# Editing a nanobody against a *Corynebacterium bovis* protein

The target is a type VII secretion-associated protein from *Corynebacterium bovis*, possibly just one domain of it. The binding site spans several strands, a helix and the neighboring loops, mixing hydrophobic side chains with polar and charged ones.

Target: MTVPGWRLTDVAGRRETWVSDDPGMRVIIAATNVPVRSQDALDTAVLDALAAASDLTVTGTGPVRYEERFPGSLTAWTVRFIDGAQVSVGCQYREATEERRRACEAVTWTVVKR

The binder is a 125-residue nanobody (VHH).

Starting design: QVQLVESGGGLVQTGGSLRLSCAASGRTDSINLMGWFRQAPGKEREFVSSIYVKDGRTFYANSVKGRFTISRDNAKNTVYLQMNSLKAEDTAVYYCAASEDDEWVFFLMGYSDYWGQGTQVTVSS

Predicted structure:
Amino acid sequence: MTVPGWRLTDVAGRRETWVSDDPGMRVIIAATNVPVRSQDALDTAVLDALAAASDLTVTGTGPVRYEERFPGSLTAWTVRFIDGAQVSVGCQYREATEERRRACEAVTWTVVKR
Amino acid sequence: QVQLVESGGGLVQTGGSLRLSCAASGRTDSINLMGWFRQAPGKEREFVSSIYVKDGRTFYANSVKGRFTISRDNAKNTVYLQMNSLKAEDTAVYYCAASEDDEWVFFLMGYSDYWGQGTQVTVSS
């Protein structure tokens, strides 16, 4: 993937970790091919899967967004459909400030598949 | 390449307990998620539980929450599934799975890079 303005710091399998000058935030990108043919079909499949596990906060449904909480961090995921793949953009924060959420939104929509 | 070997399956009475183990070997440094799926005869394979390798966050299917506990031994690259209060509906082949992705929704949808061969769990009255 390409994330303009961010620096790739780790690759583990299909997972990429990207950082900026803010040490309290990082971006995690994961991609896999999926048998669906549109964002709407992906959203339906992801929402159906999420319904089987109830400990998440769904914050959006087109594209699907959800949040994971862990002690000391929050990860906000956006699940995009890009060129036949599910591309999940996860913004992990020590604290979810307004500035960090704006940076996450900018990254989420500028990620491109190589 | 990663190999997954399950153990601990068997026959148990309703209300009983079993502990499944899954040992991972090979090039495991790229694994971010591990977990368990199950498949009953005539049914699709379904998600049971998962754990993030690095930070230990856990997730459960609604049907097993409160009865099953997933854990990981960091030193042994091994995950466990403690299954308590077993019911007839828990009868299935249980599969260990491991993924190089850290987005667990892929895993929940059944997309995993590595699978074990499965271990049978049978719960009888």

Numbering is sequential along each chain, with no antibody scheme. Every structure and binding outcome here was predicted by computer, and none was measured. At each step, a script made an edit to the incumbent, the best design so far.

## Step 1: D101→T

The binder's D101, in CDR3, formed a salt bridge with target R14. The threonine variant was predicted to bind no differently from the starting design, which remained the incumbent. T101 only grazed target R14 and A30, while binder F59 gained contact with target F70. The salt bridge seemed dispensable in this setting.

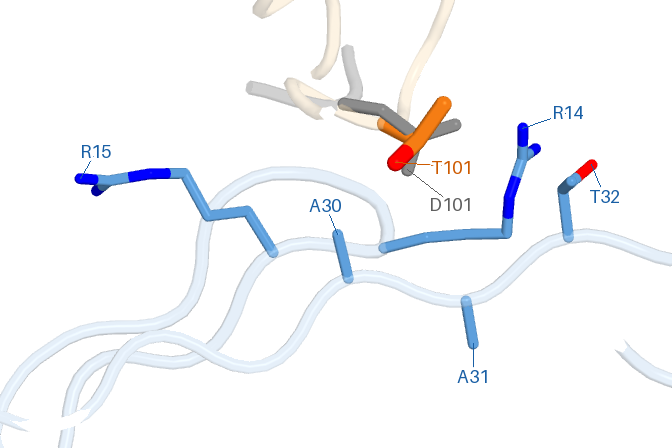
D101→T near target R14, A30 and T32, with the old side chain gray, the new one orange and target residues blue. Each close-up shows one of several predicted models, with close polar atoms joined by dashes; a bond that most other predictions lack is treated as absent in the text.

## Step 2: W104→L

In CDR3, W104 lay against target A53 and L56 and hydrogen-bonded to E68. The computed verdict on leucine was an improved binder, and it became the incumbent. L104 kept only the L56 contact, but binder F59 also reached L56, and binder Y60 made backbone hydrogen bonds with target S54. Removing the bulky ring may have let these neighbors settle closer.

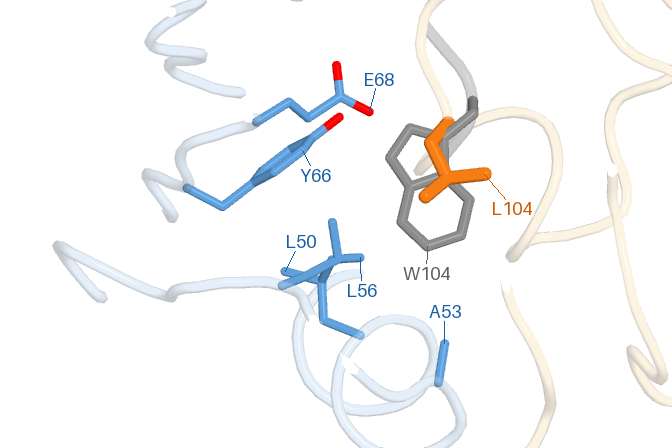
W104→L beside target A53, L56 and E68.

## Step 3: F106→D

F106, also in CDR3, rested on target T32. After the edit, the binder was expected to hold on about as tightly as the incumbent, which stayed. D106 hydrogen-bonded to target T32 and Q86, perhaps making up for the lost ring.

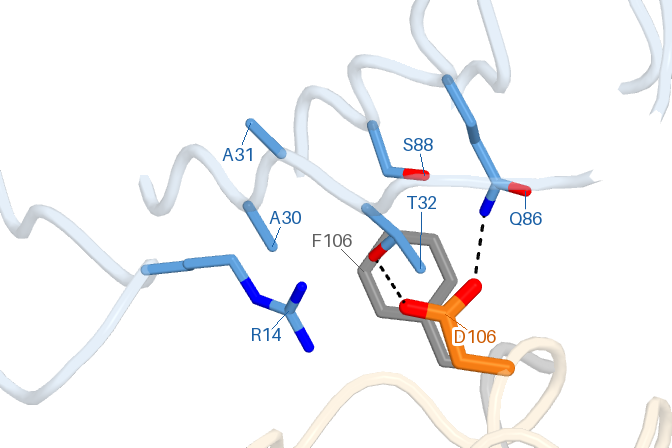
F106→D with target T32 and Q86.

## Step 4: Y111→D

In the incumbent, CDR3's Y111 just brushed target P35. With aspartate in place, predicted binding fell, and the edit was dropped. D111 gained a salt bridge and a backbone hydrogen bond with target R14, plus a hydrogen bond to T32, while binder M109 lost target A45. The new bonds may not have repaid the cost of shifting the loop and stripping water from a charge.

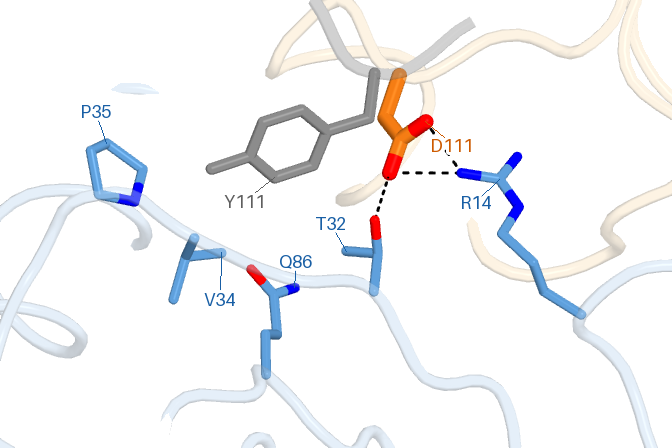
Y111→D among target R14, T32 and P35.

## Step 5: L108→F

CDR3's L108 sat against A49, L50 and A53 on and just beyond the target's helix. The phenylalanine variant was modelled as the incumbent's equal and was not kept. F108 touched target A53 and L56 instead. Binder L104 gained target E68, while binder Y60 lost a hydrogen bond to target S54, so the changes plausibly cancelled out.

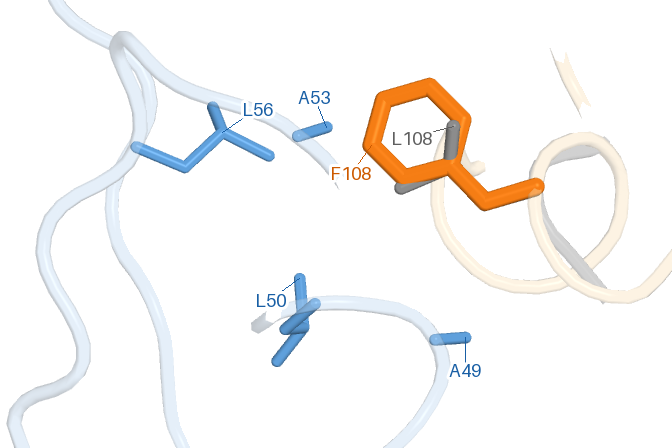
L108→F alongside target A49, L50, A53 and L56.

## Step 6: E103→S

E103, in CDR3, leaned on target W77 and hydrogen-bonded to S88. The prediction for serine was a better binder, which took over as incumbent. S103 kept the S88 bond. Elsewhere, binder N32 gained contact with target R15, Y52 with target E68, and K54 formed a salt bridge with target D10. Serine probably supplied the useful bond without pushing a long, charged side chain against an aromatic surface.

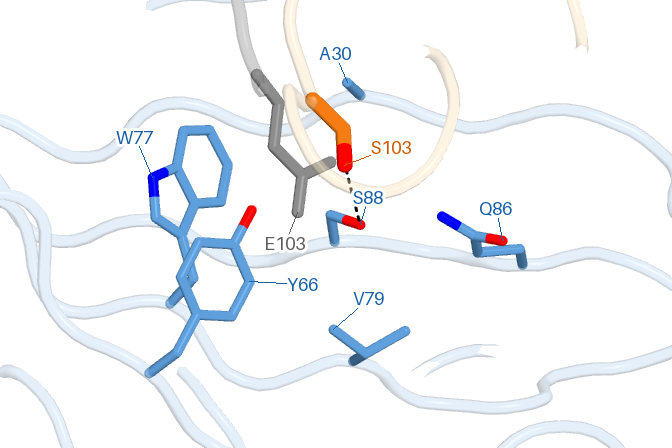
E103→S near target Y66, W77 and S88.

## Step 7: S103→L

The newly installed S103 had its hydrogen bond to target S88. After the change to leucine, the modelled hold was looser, so serine stayed. L103 contacted target A30 and W77 but could not form that bond. Binder N32 lost target A12 and R15, and binder Y52 no longer lay against target E68. Together with the glutamate result, this suggested a spot suited to a small polar residue.

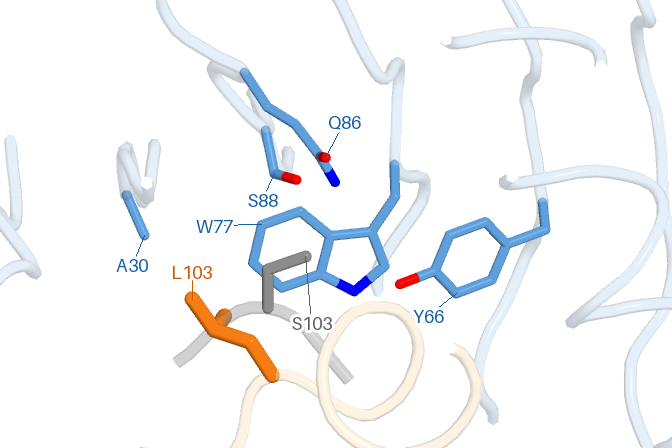
S103→L with target A30, W77 and S88.

## Step 8: N32→D

The binder's N32, in CDR1, hydrogen-bonded to the backbone of target A12 and lay against R15. With aspartate there, predicted binding fell sharply, and the edit was discarded. D32 hardly reached R15 despite their opposite charges, and the salt bridges from binder K54 to target D10 and binder R57 to target E68 disappeared. Asparagine can donate a hydrogen bond to a backbone carbonyl, whereas charged aspartate cannot, which may explain the loss.

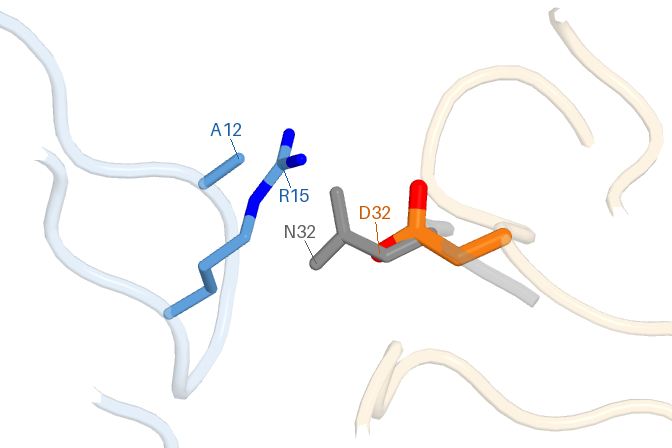
N32→D beside target A12 and R15.

## Step 9: V105→Y

CDR3's V105 nestled among target V46, L50 and Y66, with a backbone hydrogen bond to Y66. The tyrosine variant was predicted to be a far weaker binder and was rejected. It could not be placed reliably on the target, so there were no new contacts to interpret. The likeliest inference is that tyrosine was too large for this hydrophobic pocket.

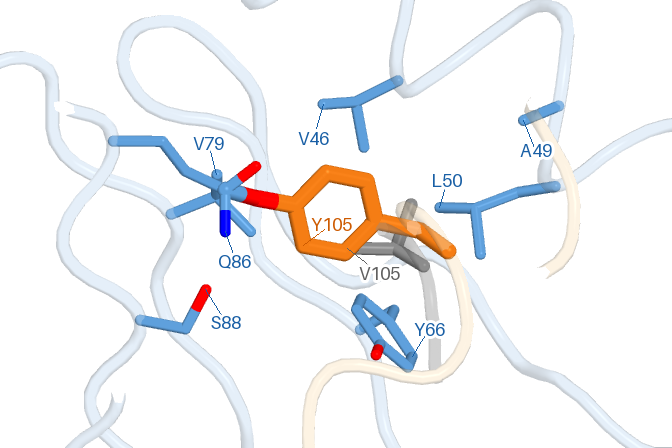
V105→Y with target V46, L50 and Y66.

## Step 10: F106→V

By now, binder F106 touched target T32, V34 and Q86. The computed verdict on valine was an equivalent binder, leaving the incumbent unchanged. V106 retained only T32, which suggested again that the aromatic ring was not essential.

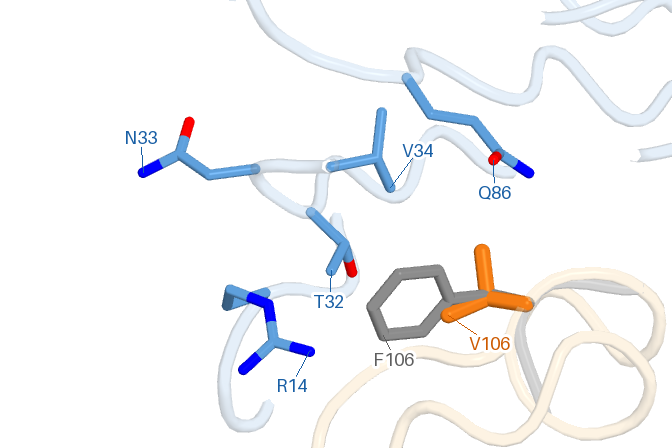
F106→V near target T32, V34 and Q86.

## Step 11: Y52→H

In CDR2, Y52 both hydrogen-bonded to target E68 and lay against it. After the swap to histidine, the predicted grip was about the same, and tyrosine was retained. H52 scarcely met E68, binder F106 lost target V34 and Q86, and binder M109 lost target V46. The contacts do not explain why these losses went unpenalized.

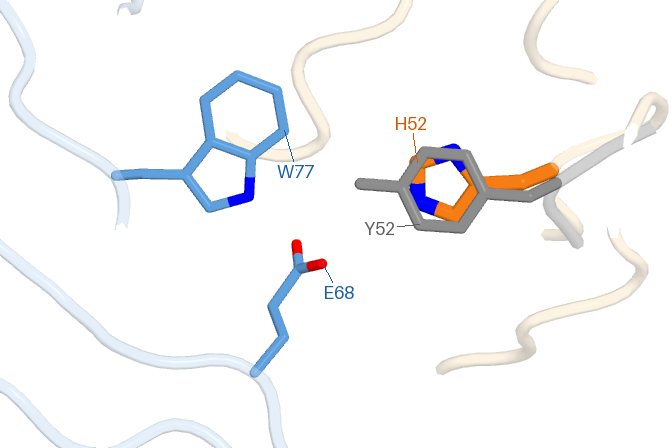
Y52→H with target E68 and W77.

## Step 12: F106→I

Binder F106 still rested on target T32, V34 and Q86. With isoleucine in place, predicted binding rose, giving a new incumbent. I106 kept T32 and Q86. Binder E100 gained contact with target R14 and S103 with target W77, while binder K54 traded its salt bridge to target D10 for contact with R15. Isoleucine may have offered more reach than valine with less bulk than phenylalanine.

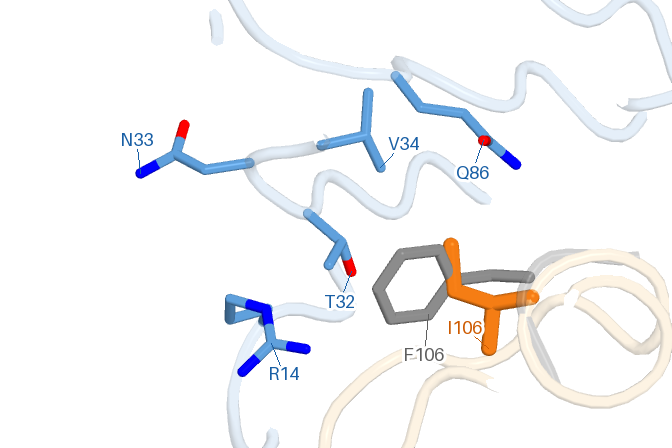
F106→I beside target T32, V34 and Q86.

## Step 13: D101→S

In this incumbent, binder D101 hydrogen-bonded to target T32. The serine variant was expected to bind more weakly and was set aside. S101 only skimmed target R14, A30 and T32. Binder E100, S103 and M109 lost contact with target R14, W77 and Q86, respectively, although K54 regained its salt bridge. Since threonine had been tolerated in the starting design, D101 may have mattered more once the loop was arranged around its T32 bond.

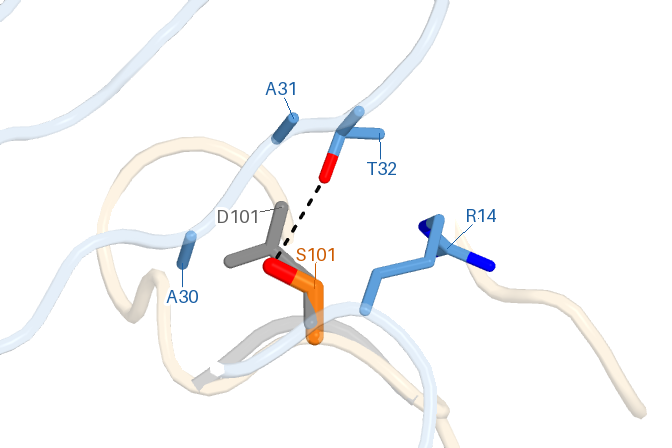
D101→S near target R14, A30 and T32.

## Step 14: I106→Q

Binder I106 sat against target T32 and Q86. The modelled verdict on glutamine was a badly impaired binder, so isoleucine stayed. Q106 touched target A30, T32 and Q86 and added hydrogen bonds to the target backbone. Farther away, binder R57 lost its bond to target T75, and binder N62 lost one to the backbone of target A52. Polarity alone seems an unlikely cause, because aspartate had been tolerated earlier. The longer glutamine may have bonded in a way that displaced the rest of the binder.

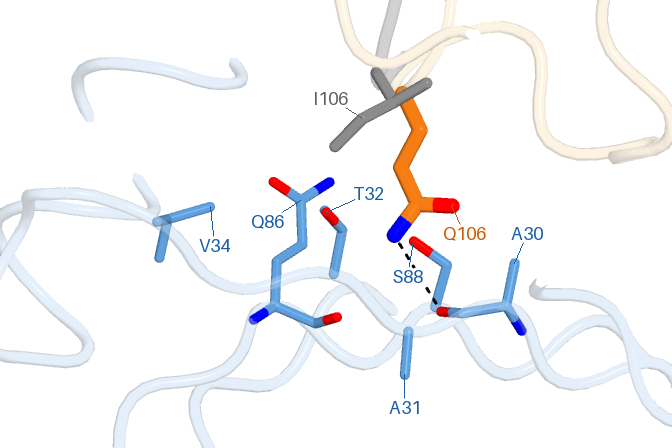
I106→Q among target A30, T32 and Q86.

## Step 15: D101→P

Binder D101 still held its hydrogen bond to target T32. After the edit to proline, the binder was predicted to hold far more loosely, and aspartate was kept. P101 lay against target R15, and binder D102 gained a salt bridge with target R14, but binder N32 lost both A12 and R15 on the target. Proline restricts the backbone and probably reshaped CDR3 at the expense of the CDR1 contacts.

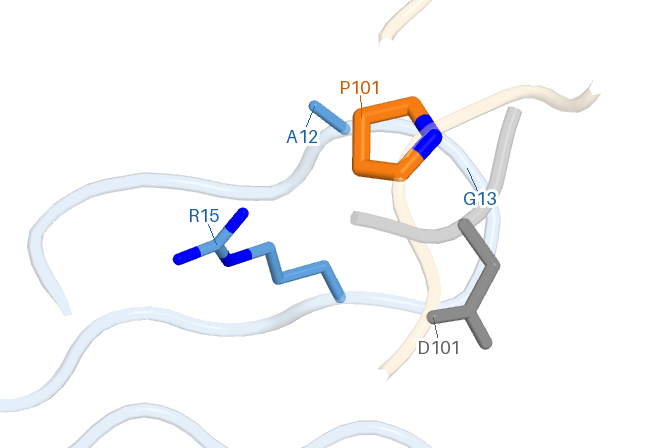
D101→P near target A12, G13 and R15, with the old binder laid onto the new pose.

## Step 16: L108→M

Binder L108 remained against target A49, L50 and A53. With methionine in place, computed binding went up, and the variant became the incumbent. M108 shifted to target L56. Binder N62 gained contact with target A52, L104 with E68 and I106 with V34, though binder K54, R57 and Y60 each lost an interaction. Phenylalanine had also reached L56 without benefit, so methionine's flexibility may have made the difference. The contacts alone do not settle it.

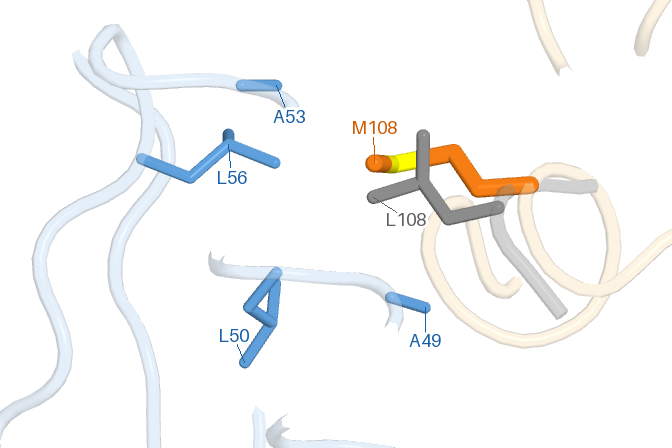
L108→M alongside target A49, L50, A53 and L56.

## The resulting design

The best design carried E103→S + W104→L + F106→I + L108→M, all in CDR3. It was predicted to bind far better than the starting design, with a confidently modelled interface.

Final design: QVQLVESGGGLVQTGGSLRLSCAASGRTDSINLMGWFRQAPGKEREFVSSIYVKDGRTFYANSVKGRFTISRDNAKNTVYLQMNSLKAEDTAVYYCAASEDDSLVIFMMGYSDYWGQGTQVTVSS

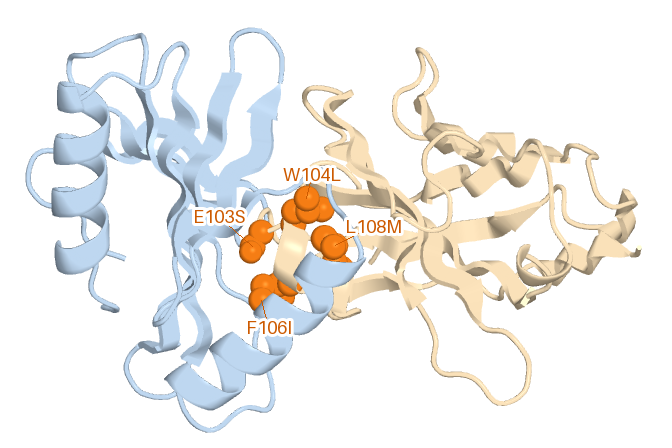
The final complex, with the target pale blue, the binder pale orange and the side chains that differ from the start as orange spheres.

## What this target wants

The predictions favor a CDR3 that presents moderately sized hydrophobic side chains. That means valine at binder position 105 against target V46, L50 and Y66, leucine at 104 and methionine at 108 against L56, and isoleucine at 106 against T32, V34 and Q86.

Around that core, they favor a small hydrogen-bonding serine at 103 for target S88, aspartate at 101 for target T32, and asparagine at 32 for the backbone of target A12. Tyrosine was preferred to aspartate at 111, near target V34 and P35. Binder R57, F59, N62, K65, M109 and D113 also made contacts in the final model, but were never edited, so their importance is untested.

The predictions argue most strongly against tyrosine at 105, aspartate at 32, glutamine at 106 and proline at 101, and also against leucine at 103 and serine at 101. They give little reason to chase extra hydrogen bonds or salt bridges, since local gains repeatedly came with lost contacts elsewhere.